Antibody edits against nucleoid-associated protein TTHT_1101

The target is nucleoid-associated protein TTHT_1101 from Acidobacteriota.

Target sequence: MADINFLMKQAKKMQQMLQKKLEELRVEATSGGGAVKVVLNGHKEVLSLKIEDDSIIEDKEMLEDLIVAALSEGYRKVDEEVESSMKGLGGLGFPGLF

Starting Fv, numbered sequentially along each chain: VH: EVQLQESGPSLVKPSQTLSLTCSVTGDSSDSDLFSWIRKFPGNKLEYMGYIHPSGGPKYHPSLKSRISITRDTSKNQYYLQLNSVTTEDTATYYCASLTHEVWGAGTTVTVSS VL: DIVLTQSPATLSVTPGDSVSLSCRASQSVRVDLHWYQQKSHESPRLLIKYVNFLMSGIPSRFSGSGSGTDFTLSINSVETEDFGMYFCQQDRKRPQTFGGGTKLEIK

Predicted structure:
């Protein structure tokens, strides 16, 4: 029977590894042909938002739509990167976790 | 897989207009953005500007009075014009994607009489 | 304009040494600070985006840290292929600006 302290120590190490990978991840997403650019980390925190095409500022509805579109794309990309990272952890000796 | 290549004269006389072309090849989207950057003797880099298809060009304030960046989407080419050049405009000129992940090889332009 | 000050201007090292290159911004650029390498007769190459995000194909001996106004590029165990110029660049505020560069050269 595996030692409970050993299993808890391994779980803590894996959680720490996951948190570090999420914090360090950088995902860039755009909308409106690059008019809006966002950068997210693996926790889906918005680290940067830029409006590269100043003409959209005068159209509030378009600006709002493009920000939402860029964020939606960013969230989708973060989900893909996180899923790919979890597959890698499974390959590192944790088969069946995923 | 975008590739960029600058072309134009290597020697321009003072007071003339420097004209460069950035040719874009590979699978670029219709809305890709490209910028112009130059490197002076002594390794100083200067961001010159870019152009957005719908919003037009944005220039470094110090160049605004004499720079023009334009595009021809049918040829997938971007152009730099710099008017009234002086020897201080001697540099290697690069085009780069807006994210600066892809750069052209650069073209060295000397401004001399 | 945001001025980026890189130090030292030149860093002479032996392969195998570990080094740190400094970039200091005149005002906060938050996380919008990027690092480039340029070797002789080559175009600049993006190494690190957004302070600490290592680009694909860049060796893991490169790393970045910092925030706000003070940033560091670290190279653990310099290899002969690493010699060249290193630039920081900010795109937090227009106009985008580059640092003056640090030359990494063989001792």
């Amino acid at each position: 029977m595996a030692d409970i302290n050993f299993l808890m120590k391994q779980a803590k190490k894996m959680q720490q590894m996951l948190q570090k990978k999420l914090e360090e991840l950088r995902v860039e997403a755009t909308s409106g042909g690059g008019a809006v650019k966002v950068v997210l980390n693996g926790h889906k925190e918005v680290l940067s938002l830029k409006i590269e095409d100043d003409s959209i500022i005068e159209d509030k509805e378009m600006l709002e739509d493009l920000i939402v579109a860029a964020l939606s794309e960013g969230y989708r990309k973060v989900d893909e990167e996180v899923e790919s990272s979890m597959k890698g952890l499974g390959g590192l000796g944790f088969p069946g976790l995923f | 897989e975008v590739q960029l290549q600058e072309s134009g004269p290597s020697l321009v006389k003072p007071s003339q207009t420097l004209s460069l072309t950035c040719s874009v090849t590979g699978d670029s989207s219709d809305s890709d953005l490209f910028s112009w950057i130059r490197k002076f003797p002594g390794n100083k880099l200067e961001y010159m500007g870019y152009i957005h298809p719908s919003g037009g060009p944005k220039y470094h304030p110090s160049l605004k009075s004499r720079i023009s960046i334009t595009r021809d989407t049918s040829k997938n080419q971007y152009y730099l014009q710099l008017n009234s050049v002086t020897t201080e405009d001697t540099a290697t000129y690069y085009c780069a994607s807006l994210t600066h992940e892809v750069w052209g090889a650069g073209t060295t332009v000397t401004v001399s009489s | 304009d945001i001025v980026l000050t890189q130090s030292p201007a030149t860093l002479s090292v032996t392969p195998g040494d570990s080094v740190s290159l400094s970039c200091r911004a005149s005002q906060s650029v938050r996380v919008d600070l990027h690092w480039y390498q340029q070797k002789s007769h080559e175009s600049p190459r993006l190494l690190i985006k957004y302070v600490n995000f290592l680009m694909s194909g860049i060796p893991s001996r490169f790393s970045g840290s910092g925030s706000g106004t003070d940033f560091t590029l670290s190279i653990n165990s310099v290899e002969t292929e690493d010699f060249g110029m290193y630039f920081c660049q900010q795109d937090r505020k227009r106009p985008q600006t580059f640092g003056g560069g640090t030359k990494l050269e063989i001792k």

All structures and binding outcomes here are computed predictions, not measurements.

The first mutant pairs heavy-chain S31I and L33R, and its predicted effect on binding is neutral. In CDR-H1, Ser31 only grazes target Gly33, and Ile31 finds no lasting contact. Arg33 forms a salt bridge with target Glu52 but also sits near the positive target Lys37, so attraction and repulsion may cancel. The starting design remains the baseline.

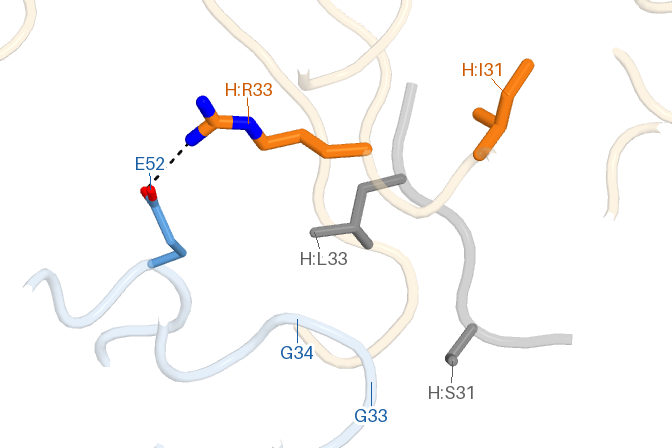
Heavy-chain S31I and L33R near target Gly33, Gly34 and Glu52, with old side chains gray, new ones orange and target residues blue. In every panel, a dashed line is a polar contact in that particular model; a bond that most other predictions lack is treated as absent in the text.

Heavy-chain H52L with P53Q is predicted to be favorable for binding. In CDR-H2, His52 hydrogen-bonds to target Asp53, whereas Leu52 rests against target Gly34. Neither Pro53 nor Gln53 holds a contact here, but neighboring Ser54 switches its hydrogen bond from target Asp53 to the Gly33 backbone. Glycines leave their backbone exposed, so a closer fit to this target loop may be the gain, though the edits cannot be credited separately. Both enter the baseline.

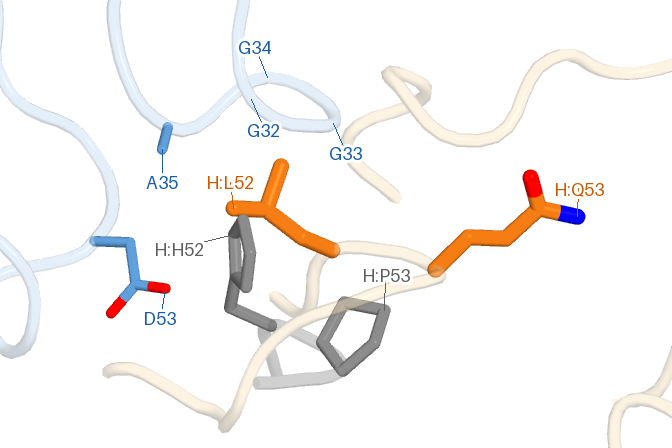
Heavy-chain H52L and P53Q beside target Gly32 to Ala35 and Asp53.

The light-chain Q96Y mutant, modelled with the target, seems no different as a binder. Gln96 in CDR-L3 makes no steady contact, while the longer tyrosine reaches target Glu52 with a hydrogen bond. Heavy-chain Ser54 loses its bond to target Gly33, which may offset that. The baseline stays.

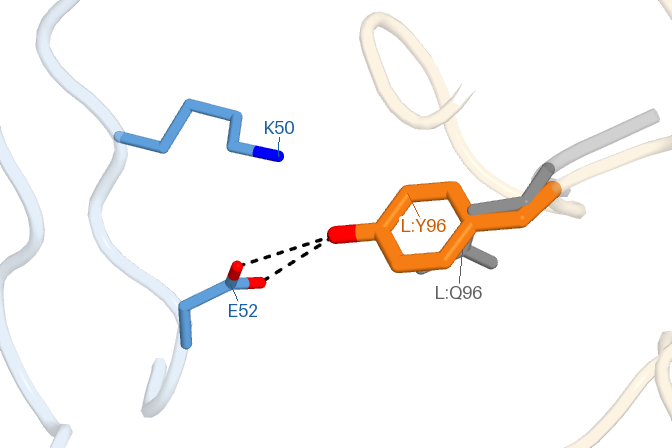
Light-chain Q96Y with target Lys50 and Glu52.

Heavy-chain K58Y shows improved binding in the prediction. This CDR-H2 edit gives up a salt bridge to target Asp54, and the tyrosine has no stable contact of its own. Elsewhere, heavy-chain Asp32 gains a hydrogen bond to target Thr30 and settles against Gly33 and Gly34, although heavy-chain Leu33 and Ser54 lose contacts. The benefit is probably indirect, through how the loops sit. K58Y is carried forward.

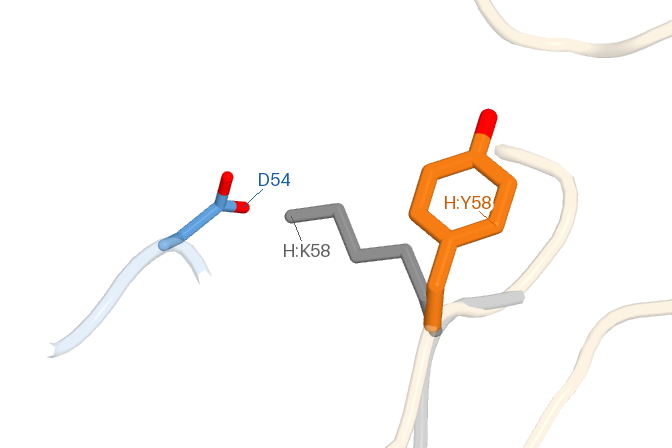
Heavy-chain K58Y with target Asp54.

Where heavy-chain Y50Q and light-chain Y50L are made together, predicted affinity drops sharply. Heavy-chain Tyr50 in CDR-H2 lies against target Glu52 and hydrogen-bonds to its side chain and backbone, while glutamine hardly reaches it. Light-chain Tyr50 in CDR-L2 covers target Arg26, Glu28 and Val39, and hydrogen-bonds to Arg26 (through its backbone), Glu28 and Lys37. Leucine keeps only the Val39 contact. Each tyrosine offers a broad ring with a polar tip, and losing both plausibly explains the drop. Neither edit is kept.

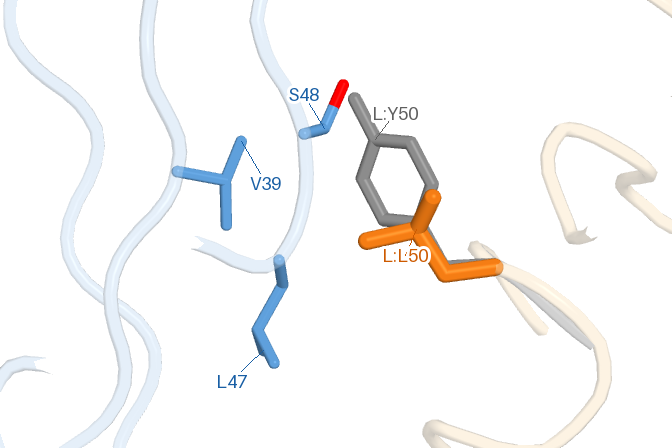
Light-chain Y50L near target Val39, Leu47 and Ser48, with the old binder laid onto the new pose.

Light-chain D32P plus F53Y is expected to destabilize the complex. Asp32 in CDR-L1 hydrogen-bonds to target Ser48, which proline's side chain cannot do. In CDR-L2, Tyr53 lies on target Leu25 and Arg26 just as phenylalanine does. Light-chain Tyr50 also loses its bond to target Lys37. The proline is the likelier culprit, though it is not tested alone. The baseline is unchanged.

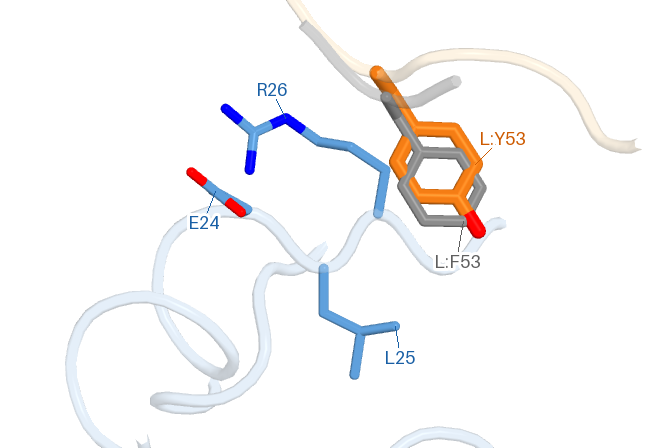
Light-chain F53Y with target Glu24, Leu25 and Arg26.

For light-chain Y50N with R92Y, the predicted binding outlook is negative. Asn50 keeps the backbone hydrogen bond and packing with target Arg26 but loses Glu28, Lys37 and Val39, presumably because it is too short to span these strands. Position 92 in CDR-L3 only brushes target Lys50 with either side chain. Both edits are dropped.

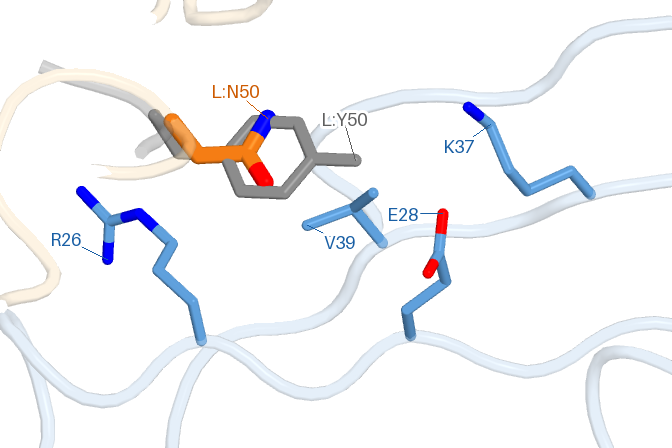
Light-chain Y50N with target Arg26, Glu28, Lys37 and Val39.

Heavy-chain S54M with light-chain Y50M is computed to be unfavorable. Ser54 lightly touches target Gly32, Gly33 and Asp53, while Met54 holds no contact, and heavy-chain Asp32 loses its grip on target Thr30 and the glycine loop. Light-chain Met50 still lies against target Arg26 and Val39 but makes none of the tyrosine's hydrogen bonds, suggesting that hydrophobic bulk is not enough there. Either edit could contribute, and the baseline stays.

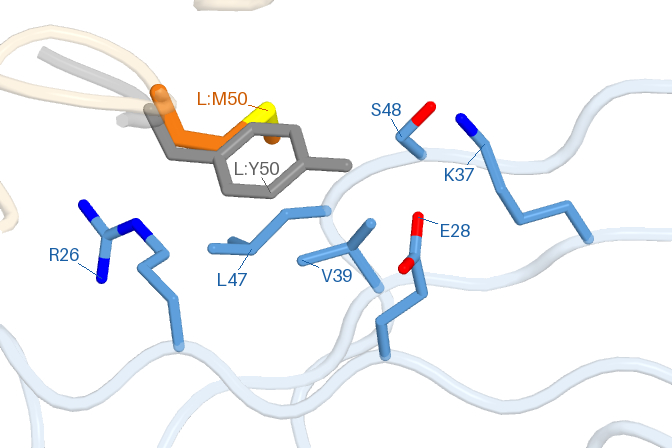
Light-chain Y50M with target Arg26, Glu28, Lys37, Val39, Leu47 and Ser48.

Modelled in the complex, the light-chain N52K mutant looks like a much weaker binder. Asn52 in CDR-L2 hydrogen-bonds to target Arg26, whereas lysine only skims Glu24 and Arg26. Light-chain Tyr50 also loses target Lys37, and heavy-chain Asp32 loses target Gly33. In this pose the lysine seems to give up a polar contact with nothing in return. Asn52 is retained.

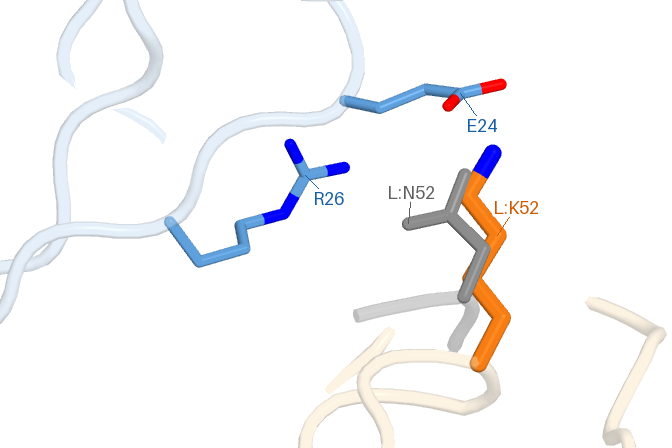
Light-chain N52K with target Glu24 and Arg26.

Heavy-chain L33Q with light-chain Q96Y shows improved predicted binding. Leu33 scarcely touches target Glu52 and Gln96 has no steady partner, but Gln33 and Tyr96 both hydrogen-bond to that glutamate. Light-chain Arg94 gains a bond to its backbone, and heavy-chain Ser54 and Thr99 now rest on target Gly33 and Glu28, respectively. Neutral donors should suit a carboxylate with a lysine nearby. Q96Y alone was neutral on an earlier baseline, so the gain could come from Gln33, the pairing or the changed background. Both edits join the baseline.

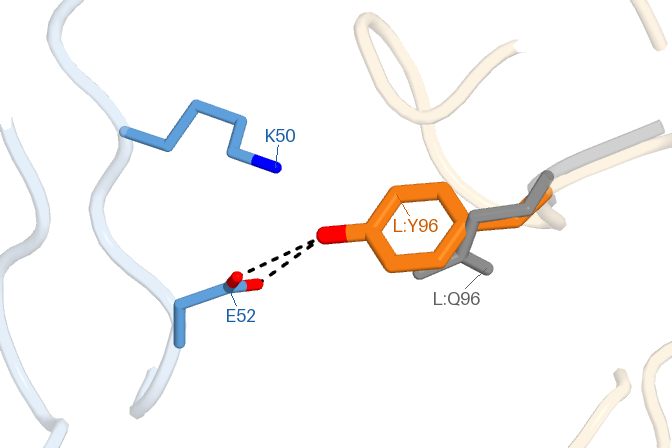
Light-chain Q96Y with target Lys50 and Glu52.

With heavy-chain S54L and light-chain N52K, predicted affinity slips. Leu54 keeps serine's backbone hydrogen bond and packing with target Gly33 and adds contact with Gly32. Lys52 trades the hydrogen bond to target Arg26 for a salt bridge with Glu23, lying against Glu24 and the like-charged Arg26. Meanwhile heavy-chain Gln33 loses its bond to target Glu52 and heavy-chain Thr99 its packing on target Glu28, which may outweigh the additions. Neither edit is kept.

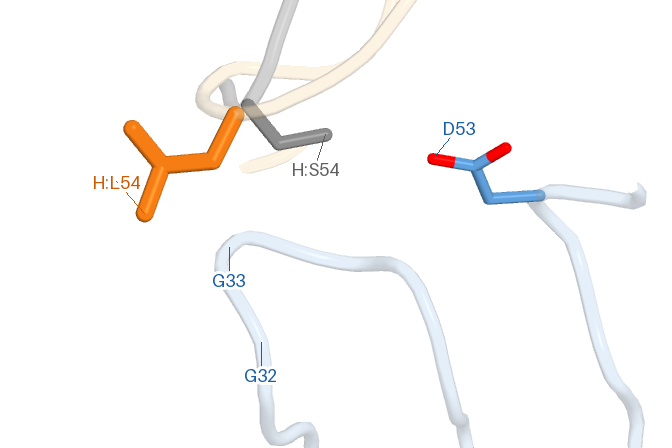
Heavy-chain S54L with target Gly32, Gly33 and Asp53.

Heavy-chain S54L combined with light-chain F53A is predicted to destabilize the complex severely. This time Leu54 only grazes target Gly32 and Gly33, without the backbone bond, and heavy-chain Asp32 comes away from target Thr30 and Gly34. Light-chain Ala53 still touches target Arg26 but cannot cover Leu25 as the phenyl ring does. Two separate patches appear to loosen at once, and the baseline stands.

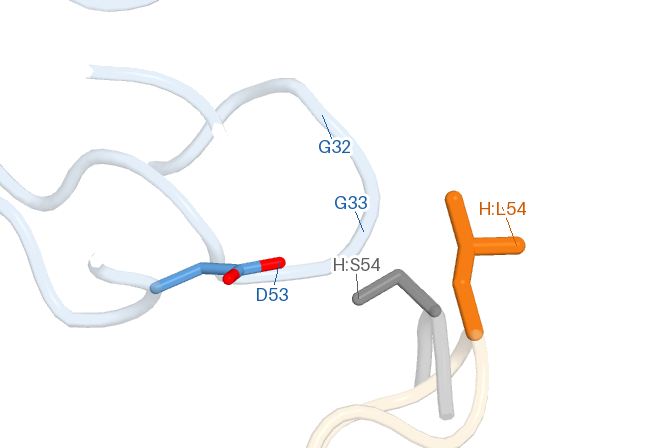
Heavy-chain S54L with target Gly32, Gly33 and Asp53.

For heavy-chain L52F with light-chain F53A, the modelled binding outlook is negative. Phe52 keeps leucine's contacts with target Gly34, Glu52 and Asp53 and adds Ala35. However, light-chain Ala53 again loses target Leu25, and heavy-chain Asp32 again loses target Thr30 and Gly34. The shared F53A is a reasonable suspect in both mutants, but it is never isolated. Both edits are discarded.

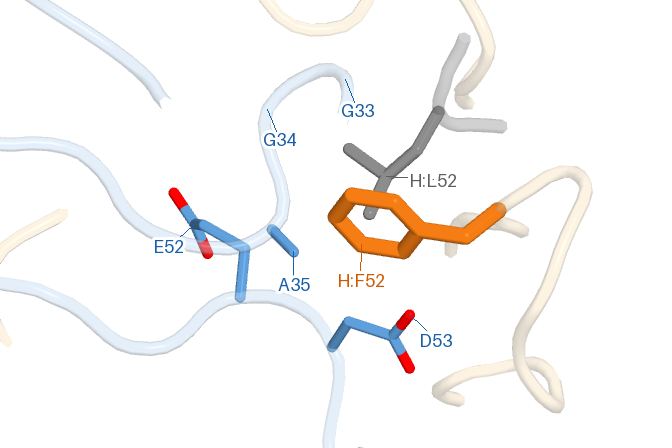
Heavy-chain L52F with target Gly33, Gly34, Ala35, Glu52 and Asp53.

Light-chain K49N with Y50I is predicted to be strongly unfavorable. Framework Lys49 makes only glancing contact with target Arg26 and Glu28, and asparagine has no steady contact. Ile50, like leucine earlier, keeps only target Val39, giving up the packing and hydrogen bonds at Arg26 and Glu28. Heavy-chain Asp32 also loses contacts. The missing tyrosine is the more probable cause, and the baseline stays.

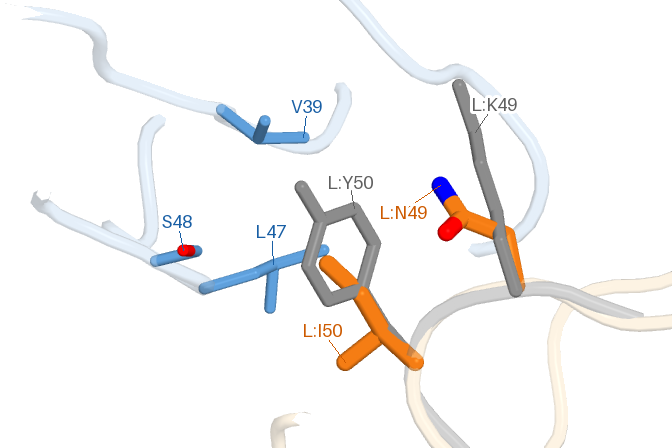
Light-chain K49N and Y50I near target Val39, Leu47 and Ser48, with the old binder laid onto the new pose.

Light-chain N52K alone, modelled on the current baseline, seems to bind about as well as its parent. The hydrogen bond to target Arg26 goes, but here lysine reaches target Glu23 and lies against Glu24, which may pay for sitting near the arginine. That salt bridge was absent when the same edit fared badly, so its effect appears to depend on context. The result also points to heavy-chain S54L as the liability when those two were paired. The edit is not adopted.

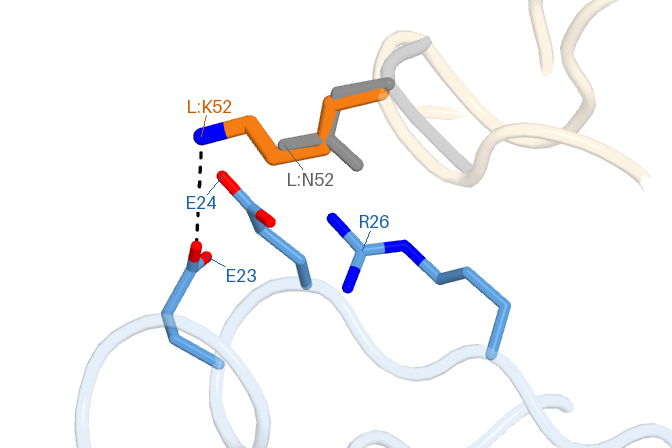
Light-chain N52K with target Glu23, Glu24 and Arg26.

Light-chain R92K shows unchanged binding in the prediction. Arg92 only brushes target Leu49 and Lys50, and lysine brushes just Lys50. The charge is conserved at the edge of the interface, so there is probably little to gain or lose. Arg92 stays.

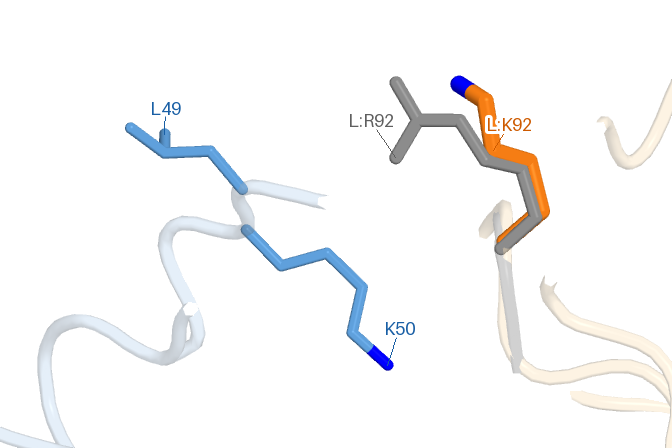
Light-chain R92K with target Leu49 and Lys50.

Where heavy-chain G56A and light-chain R30L are made, predicted affinity is preserved. Neither original residue has a steady contact. Ala56 in CDR-H2 now rests on target Asp53, and Leu30 in CDR-L1 just reaches target Leu47. These small peripheral additions apparently matter little, and neither is carried forward.

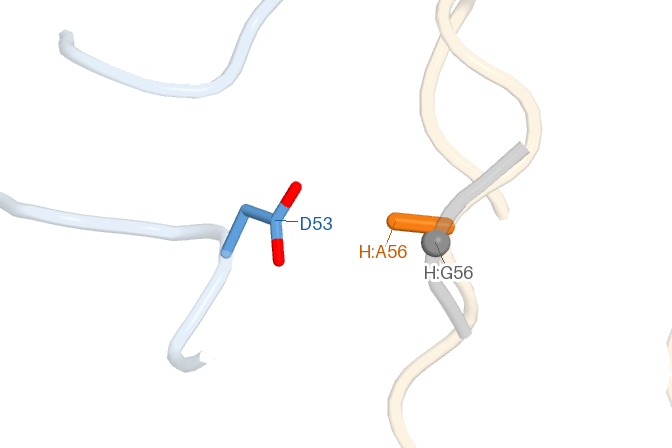
Heavy-chain G56A with target Asp53.

The best design overall carries heavy-chain L33Q, H52L, P53Q and K58Y plus light-chain Q96Y. It is predicted to bind far better than the start, with a confidently modelled interface.

Final sequence: VH: EVQLQESGPSLVKPSQTLSLTCSVTGDSSDSDQFSWIRKFPGNKLEYMGYILQSGGPYYHPSLKSRISITRDTSKNQYYLQLNSVTTEDTATYYCASLTHEVWGAGTTVTVSS VL: DIVLTQSPATLSVTPGDSVSLSCRASQSVRVDLHWYQQKSHESPRLLIKYVNFLMSGIPSRFSGSGSGTDFTLSINSVETEDFGMYFCQQDRKRPYTFGGGTKLEIK

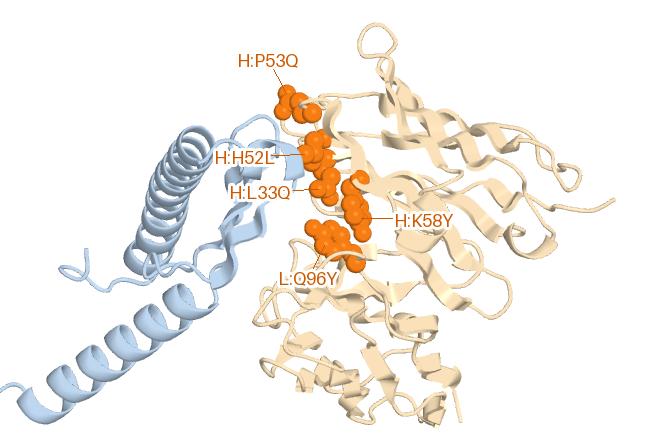
The final complex, with the target pale blue, the binder pale orange and side chains that differ from the start as orange spheres.

The predictions favor aromatic rings in CDR-L2: light-chain Tyr50 across target Arg26, Glu28 and Val39, and Phe53 over target Leu25 and Arg26, with Asn52 as a polar partner for that arginine. Around target Glu52 they favor neutral hydrogen-bond donors, namely heavy-chain Gln33 and Tyr50 and light-chain Tyr96. At target Thr30 and the glycine loop they favor a close fit, with heavy-chain Asp32 bonding to the threonine, Leu52 packing on Gly34, and Gln53 and a small Ser54 meeting Gly33 backbone to backbone.

The best model also keeps light-chain Asp32 on target Ser48, light-chain Asp91 paired with target Lys50, light-chain Arg94 paired with target Asp54, and heavy-chain Thr99 bonding to target Glu28 and Lys37. Not every salt bridge is needed, since the predictions prefer tyrosine to lysine at heavy-chain position 58.

They argue against nonaromatic replacements for light-chain Tyr50, alanine at light-chain 53, proline at light-chain 32, glutamine at heavy-chain 50 and bulky hydrophobics at heavy-chain 54, although each was tried only alongside another edit. Lysine at light-chain 52 is at best neutral in these models, and the peripheral edits bring no predicted gain.